The starting design is an 80-residue minibinder set against an ATP-dependent RNA helicase Ski2/MTR4 C-terminal domain-containing protein from Actinomycetota.

Target sequence: MARTFHESDLLVAECLDRGLLDDLDPAAMAGLASVFVYEHRSSEPPPAPWFPSAEVRKKWRRIESVSRELLQTEQSASLNQHRPPDPTYIAIAHAWAAGEGFAEVVEAEELSGGDFVRTMKQLIDLLRQITTMAPSAQTRSSAEAAAKLLMRGVVAASSSVPGVAP

Starting binder sequence: MRLRIERVGEKVVYRIVFDGRLYIVTLPANDRNRRAARRILREYRAGTLTAYRDDDGNVVLIDRRTGRVYVFPASMVRVQ

Here is the predicted structure of the unmutated complex.
Amino acid sequence: MARTFHESDLLVAECLDRGLLDDLDPAAMAGLASVFVYEHRSSEPPPAPWFPSAEVRKKWRRIESVSRELLQTEQSASLNQHRPPDPTYIAIAHAWAAGEGFAEVVEAEELSGGDFVRTMKQLIDLLRQITTMAPSAQTRSSAEAAAKLLMRGVVAASSSVPGVAP
Amino acid sequence: MRLRIERVGEKVVYRIVFDGRLYIVTLPANDRNRRAARRILREYRAGTLTAYRDDDGNVVLIDRRTGRVYVFPASMVRVQ
């Protein structure tokens, strides 16, 4: 039976257990959760990341550190290694969840509109899973609100219902 | 802190002075980096921009009004 989580299931669970996604407002939750779903597909190196706040950057650095620790454990145990988290969409997902327009979020940053929509759909799917699995009620509520905020505009118009994803 | 941003050919060059040192950051002059430079300069002129160096040697700019954080990786930074 296939789960709706992708290859980062272990990392996401570990970050939730350590409270790394706790005490976040919905826009910050959207931003930080994007690190588990975004895949960089360009041959060019990803740009240096920007962050909506020092707190978000600090939590990103903790997630990055947990990922490095977990990759070493997975390698030592001969397990499949998770995809390293990617901060490229932190500021993008934050801005979209905060209500900024498509032109400001996507076109002004020279992002692929197709990659943006795909990433937002994957992010919404993950956030909905967090609403059912996170230990903290505040975290579950923040994830639920984040998913609702992201489901708008072009994302809502092109979105599949959650039961379609693998 | 003191900040100058110049376009030199196909590069955007930041000269950032804080904590008694000059930090030079050179980035490609693509549209994203030019937009970022204009935003950073606006925040500097507003008097709300601060700078520090983190434990990894990155140069970090923070705008106190918006809370935005810009990270220049240590590999892009020269100190004079």

The binder's strand 6 runs along a target loop. Its Val69 makes a backbone hydrogen bond with target Phe51, Tyr70 lies against target Trp50, and Val71 touches target Phe51 and Arg57. Binder Asp54 and Asp56 face a basic patch formed by target Arg57 and Arg61, while helix 1 reaches the target's acidic Glu109 and Glu110.

All structures and outcomes here are predictions, with no measured affinities behind them. Each variant is compared with the parent sequence, meaning the best design up to that point.

## Variant 1: positions 31 and 62

Changing binder Asp31 to Arg and Ile62 to His gives a predicted gain. In helix 1, Asp31 holds a negative charge close to target Glu110. The arginine instead rests against target Ala108 and Glu110, with a backbone hydrogen bond to the latter. Position 62, in strand 5, has no lasting contact either way, so relief of charge repulsion is a plausible reason, though neither substitution is tested alone. Both are carried forward.

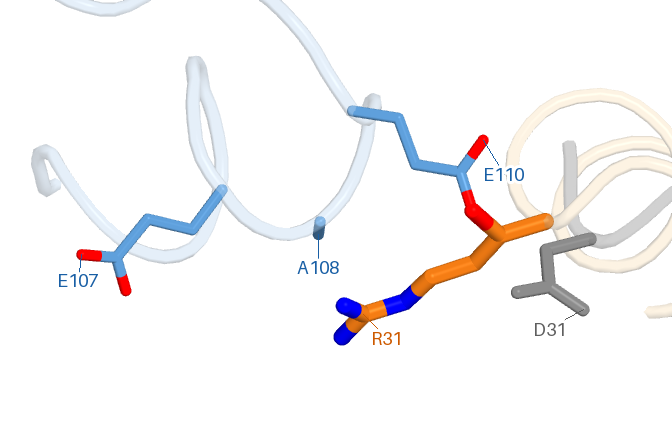
Binder Asp31 to Arg beside target Glu107, Ala108 and Glu110, with the old side chain gray, the new one orange and target residues blue. In every panel, a dashed line is a polar contact in that particular model; the text follows the consensus of the predictions, so the two can differ.

## Variant 2: position 62

Binder His62 to Glu leaves the prediction essentially unchanged. The histidine has no stable partner on the target and the glutamate only grazes target Ala54, as befits a peripheral position. The parent sequence keeps His62.

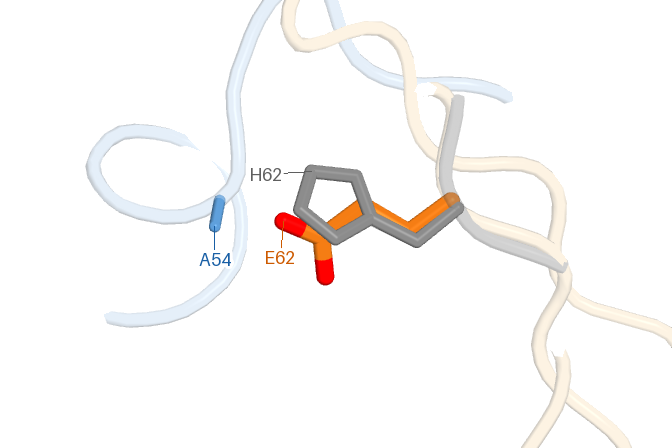
Binder His62 to Glu near target Ala54.

## Variant 3: positions 54 and 72

A large predicted loss follows from binder Asp54 to Tyr with Phe72 to Met. In the parent sequence, Asp54 in strand 4 forms salt bridges with target Arg57 and Arg61, while Phe72 in strand 6 merely brushes target Ala48. The variant cannot be placed reliably on the target. The missing charge is a likely cause, but the substitutions are not separated.

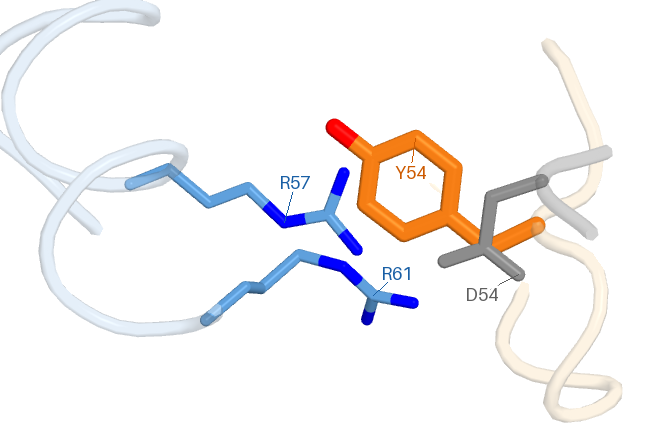
Binder Asp54 to Tyr, overlaid on the parent's pose, with target Arg57 and Arg61.

## Variant 4: position 67

Binder Gly67 to Ile produces a predicted loss. This strand 6 glycine skims target residues Phe51 through Ala54, whereas isoleucine presses against target Ser53. Elsewhere, binder Arg35 trades a salt bridge with target Glu109 for a hydrogen bond to the backbone of target Ala108. Glycine's small size or backbone freedom may matter more than added packing.

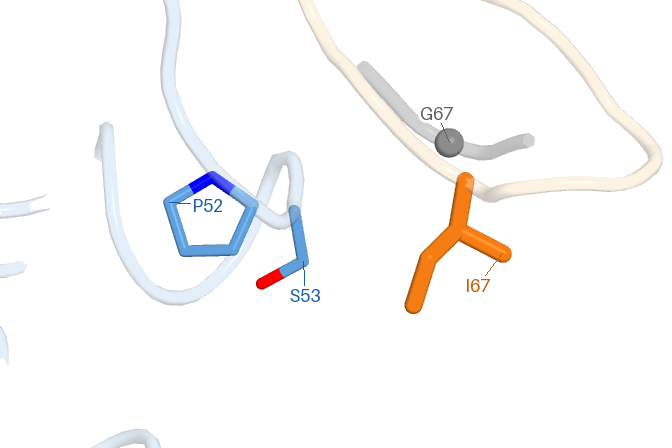
Binder Gly67 to Ile beside target Pro52 and Ser53.

## Variant 5: position 54

On its own, binder Asp54 to Asn causes a large predicted loss. Where the parent sequence has salt bridges to target Arg57 and Arg61, the variant has no dependable binding geometry. Asparagine is nearly the same size as aspartate but neutral, which points to the negative charge as the important feature.

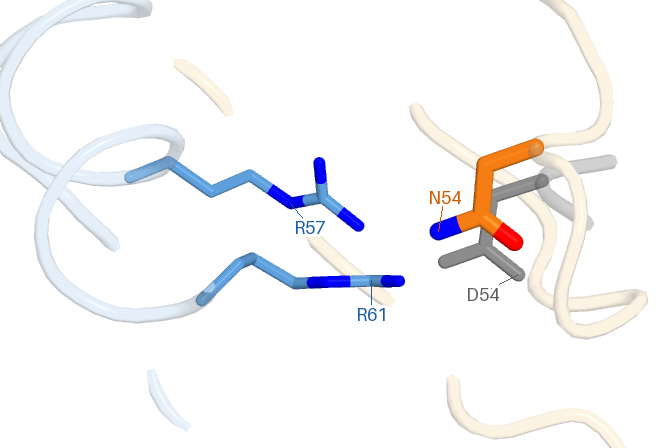
Binder Asp54 to Asn with target Arg57 and Arg61.

## Variant 6: positions 32 and 69

Combining binder Arg32 to Ile with Val69 to Phe brings a large predicted loss. Arg32, in helix 1, lies against target Pro47 and pairs with target Glu109, while Val69 contacts target Phe51 and Ala54. No convincing complex emerges for the variant. Isoleucine cannot make the salt bridge and phenylalanine may crowd the paired backbones, so either could be responsible.

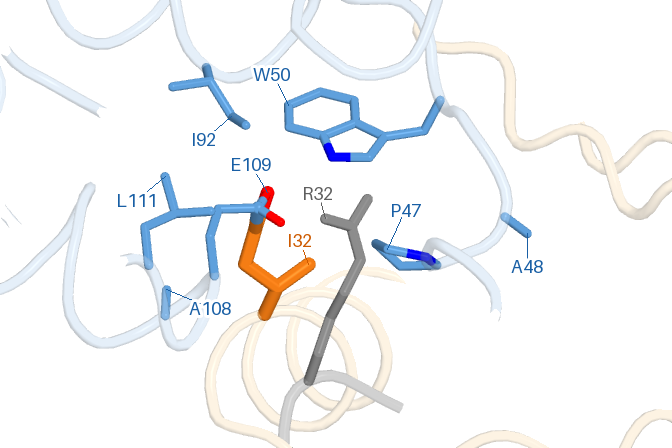
Binder Arg32 to Ile among target residues including Pro47, Trp50 and Glu109.

## Variant 7: positions 32 and 52

With binder Arg32 to Glu and Tyr52 to Glu, the predicted loss is large. Glu32 still touches target Pro47, but the salt bridge to target Glu109 is gone, as is binder Arg31's backbone hydrogen bond to target Glu110. In strand 4, position 52 gives up a faint contact with target Arg57. Repulsion between Glu32 and the acidic patch may contribute.

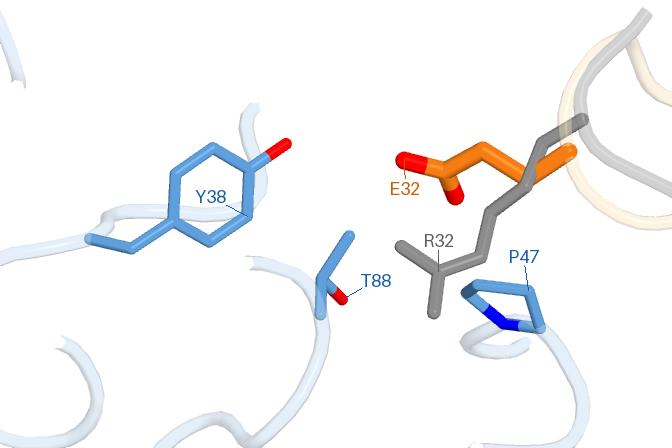
Binder Arg32 to Glu, with the parent overlaid on the new pose, near target Tyr38, Pro47 and Thr88.

## Variant 8: position 36

Binder Ala36 to Arg yields a large predicted gain. In the parent sequence, this helix 1 alanine makes no persistent contact. Arginine reaches across to lie on target Trp50, hydrogen bond to the backbone of target Ala48 and form a salt bridge with target Glu109. Its long chain and charged tip appear to suit a site that mixes aromatic and acidic groups. Arg36 joins the parent sequence.

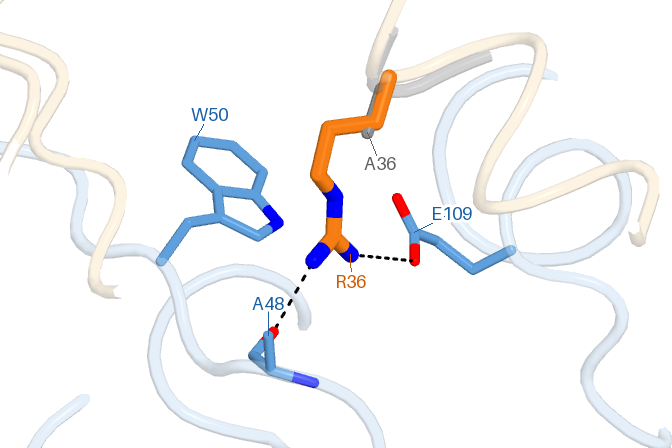
Binder Ala36 to Arg with target Ala48, Trp50 and Glu109.

## Variant 9: positions 52 and 54

Binder Tyr52 to Trp and Asp54 to Phe together incur a large predicted loss. Tyr52 only grazes target Arg57, whereas Asp54 pairs with target Arg57 and Arg61, and the variant's placement is uncertain. This fits a need for charge at position 54, although the tryptophan's own effect is unknown.

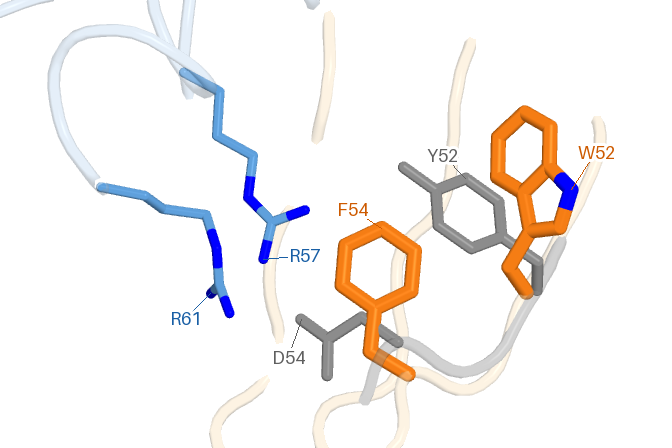
Binder Asp54 to Phe and Tyr52 to Trp, overlaid on the parent's pose, with target Arg57 and Arg61.

## Variant 10: positions 31 and 71

The prediction for binder Arg31 to Asn with Val71 to Leu is a large loss. Asn31 hydrogen bonds to target Glu110 but lacks the arginine's bond to the backbone of target Glu107. Leu71 keeps the backbone bond with target Pro49 and the contact with target Phe51, yet its other packing shifts from target Arg57 to Pro49. These modest differences do not clearly explain so large an effect.

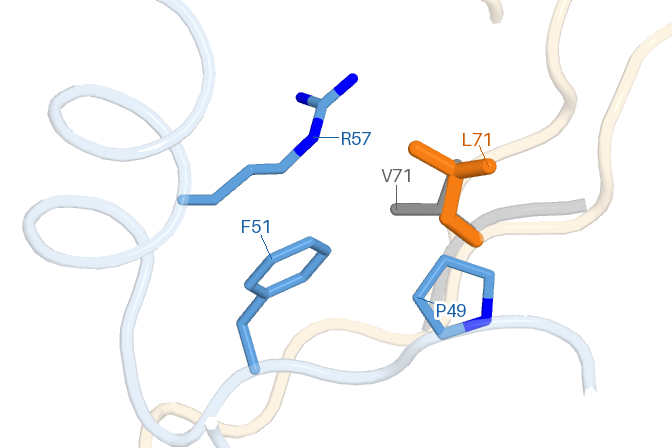
Binder Val71 to Leu with target Pro49, Phe51 and Arg57.

## Variant 11: positions 39 and 76

Changing binder Arg39 to Tyr and Met76 to Phe results in a predicted loss. Position 39, in helix 1, swaps a glancing contact with target Trp50 for one with target Glu104. The loop residue Met76 rests on target Ala48, a contact phenylalanine does not sustain. That lost packing may be part of the cost.

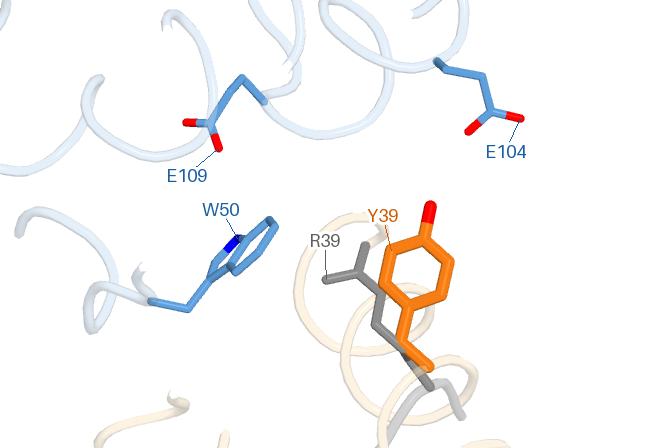
Binder Arg39 to Tyr near target Trp50, Glu104 and Glu109.

## Variant 12: positions 32 and 76

A large predicted loss accompanies binder Arg32 to Glu with Met76 to Val. Position 32 stays against target Pro47 but loses its salt bridge and hydrogen bond to target Glu109, and Val76 does not hold the contact with target Ala48. Charge reversal at 32 is again a suspect, though again not isolated.

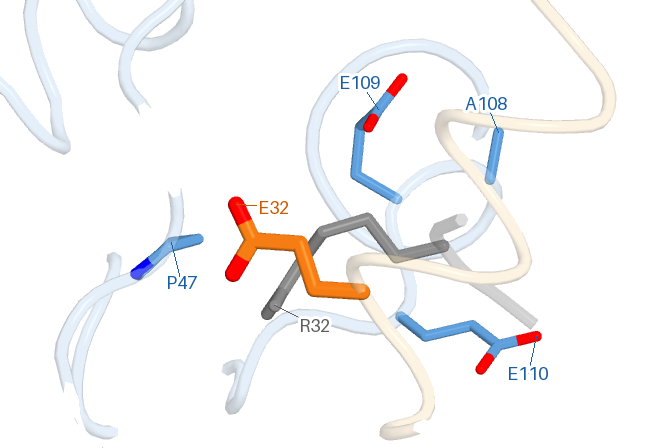
Binder Arg32 to Glu with target Pro47, Ala108, Glu109 and Glu110.

## Variant 13: positions 58 and 70

Binder Asn58 to Tyr plus Tyr70 to Leu registers a predicted loss. Either residue at 58, in strand 5, only brushes target Arg57 and Arg61, and either at 70 lies against target Trp50. The contacts offer little explanation, though an aromatic ring may fit the tryptophan better than leucine does.

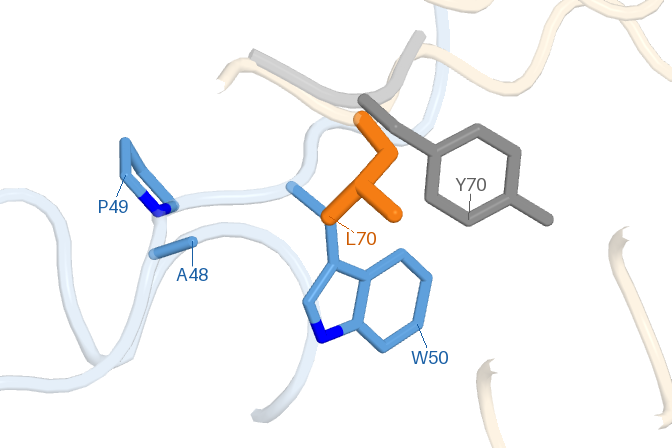
Binder Tyr70 to Leu beside target Ala48, Pro49 and Trp50.

## Variant 14: positions 35 and 66

For binder Arg35 to Asn with Thr66 to Ser, the outcome is a predicted gain. In the parent sequence, Arg35 in helix 1 pairs with target Glu104 and touches target Ala108. Asparagine instead hydrogen bonds to that alanine's backbone, while loop position 66 remains in faint contact with target Pro52. A shorter polar side chain may seat the helix better, but the credit cannot be divided. Both substitutions are kept.

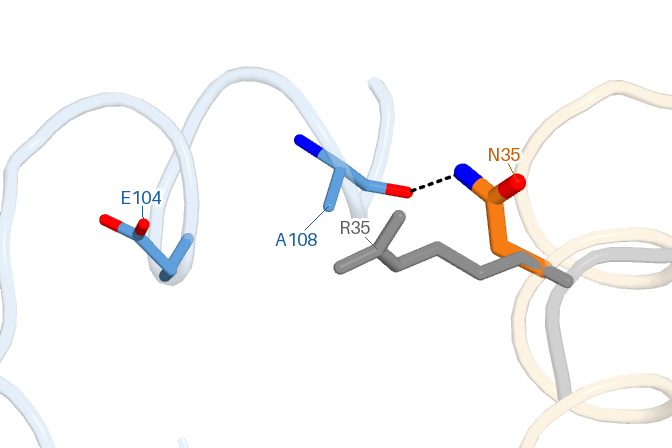
Binder Arg35 to Asn with target Glu104 and Ala108.

## Variant 15: positions 31 and 39

Binder Arg31 to His and Arg39 to Val lead to a predicted loss. Position 31 keeps its contacts with target Glu110, and position 39 with target Trp50. Nearby, binder Asn35 loses its hydrogen bond to target Ala108 while binder Arg32 gains a salt bridge with target Glu109, a trade that leaves the cause unclear.

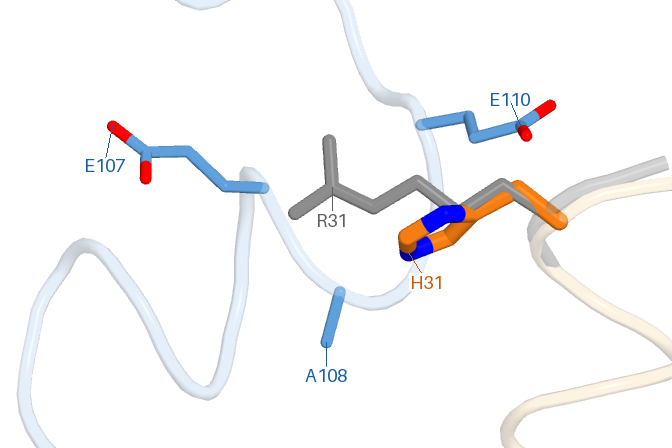
Binder Arg31 to His near target Glu107, Ala108 and Glu110.

## Variant 16: positions 32 and 54

Pairing binder Arg32 to Tyr with Asp54 to Ala gives a large predicted loss. In the parent sequence, Arg32 contacts target Pro47 and Glu109, and Asp54 bridges target Arg57 and Arg61. The variant finds no well-defined position on the target. Given the result with Asn54, removing the acid could be enough.

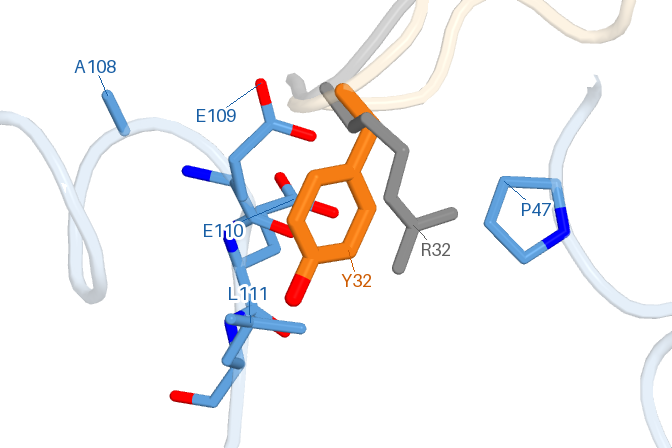
Binder Arg32 to Tyr, overlaid on the parent's pose, with target residues including Pro47, Glu109 and Glu110.

## The resulting design

Variant 14 is the best overall and represents a large predicted gain over the start, with a confidently modelled interface. It carries Asp31 to Arg, Arg35 to Asn, Ala36 to Arg, Ile62 to His and Thr66 to Ser.

Final binder sequence: MRLRIERVGEKVVYRIVFDGRLYIVTLPANRRNRNRARRILREYRAGTLTAYRDDDGNVVLHDRRSGRVYVFPASMVRVQ

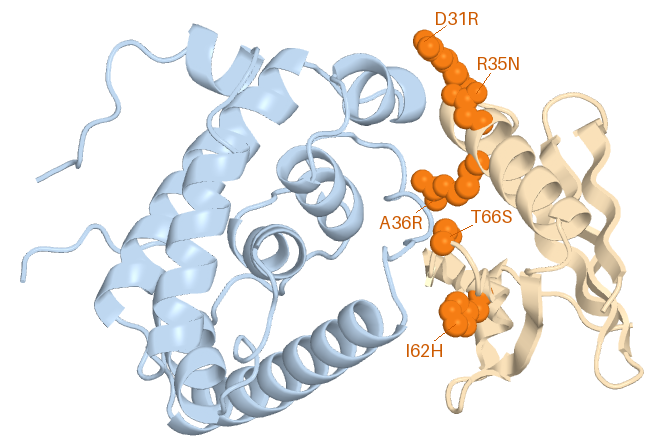
The whole final complex, with the target pale blue, the binder pale orange and side chains that differ from the start as orange spheres.

The predictions favor a binder that meets each charged patch with the opposite charge. Facing target Arg57 and Arg61, they favor aspartate at binder position 54, with Asp56 alongside; every variant that replaces Asp54 shows a large predicted loss. Facing target Glu109 and Glu110, they favor arginines in helix 1. The evidence is cleanest for Arg36, while support for Arg31, Arg32 and the short, polar Asn35 comes from paired substitutions.

Between these patches, the favored design pairs the backbone of binder Val69 and Val71 with target Phe51 and Pro49. It also sets binder Arg39, Arg68 and the aromatic Tyr70 against target Trp50, and the flexible Met76 against target Ala48. The predictions argue against neutralizing binder position 54 or adding bulk at Gly67 and, less directly, against acids at 31 or 32 and larger side chains at 69 or 71.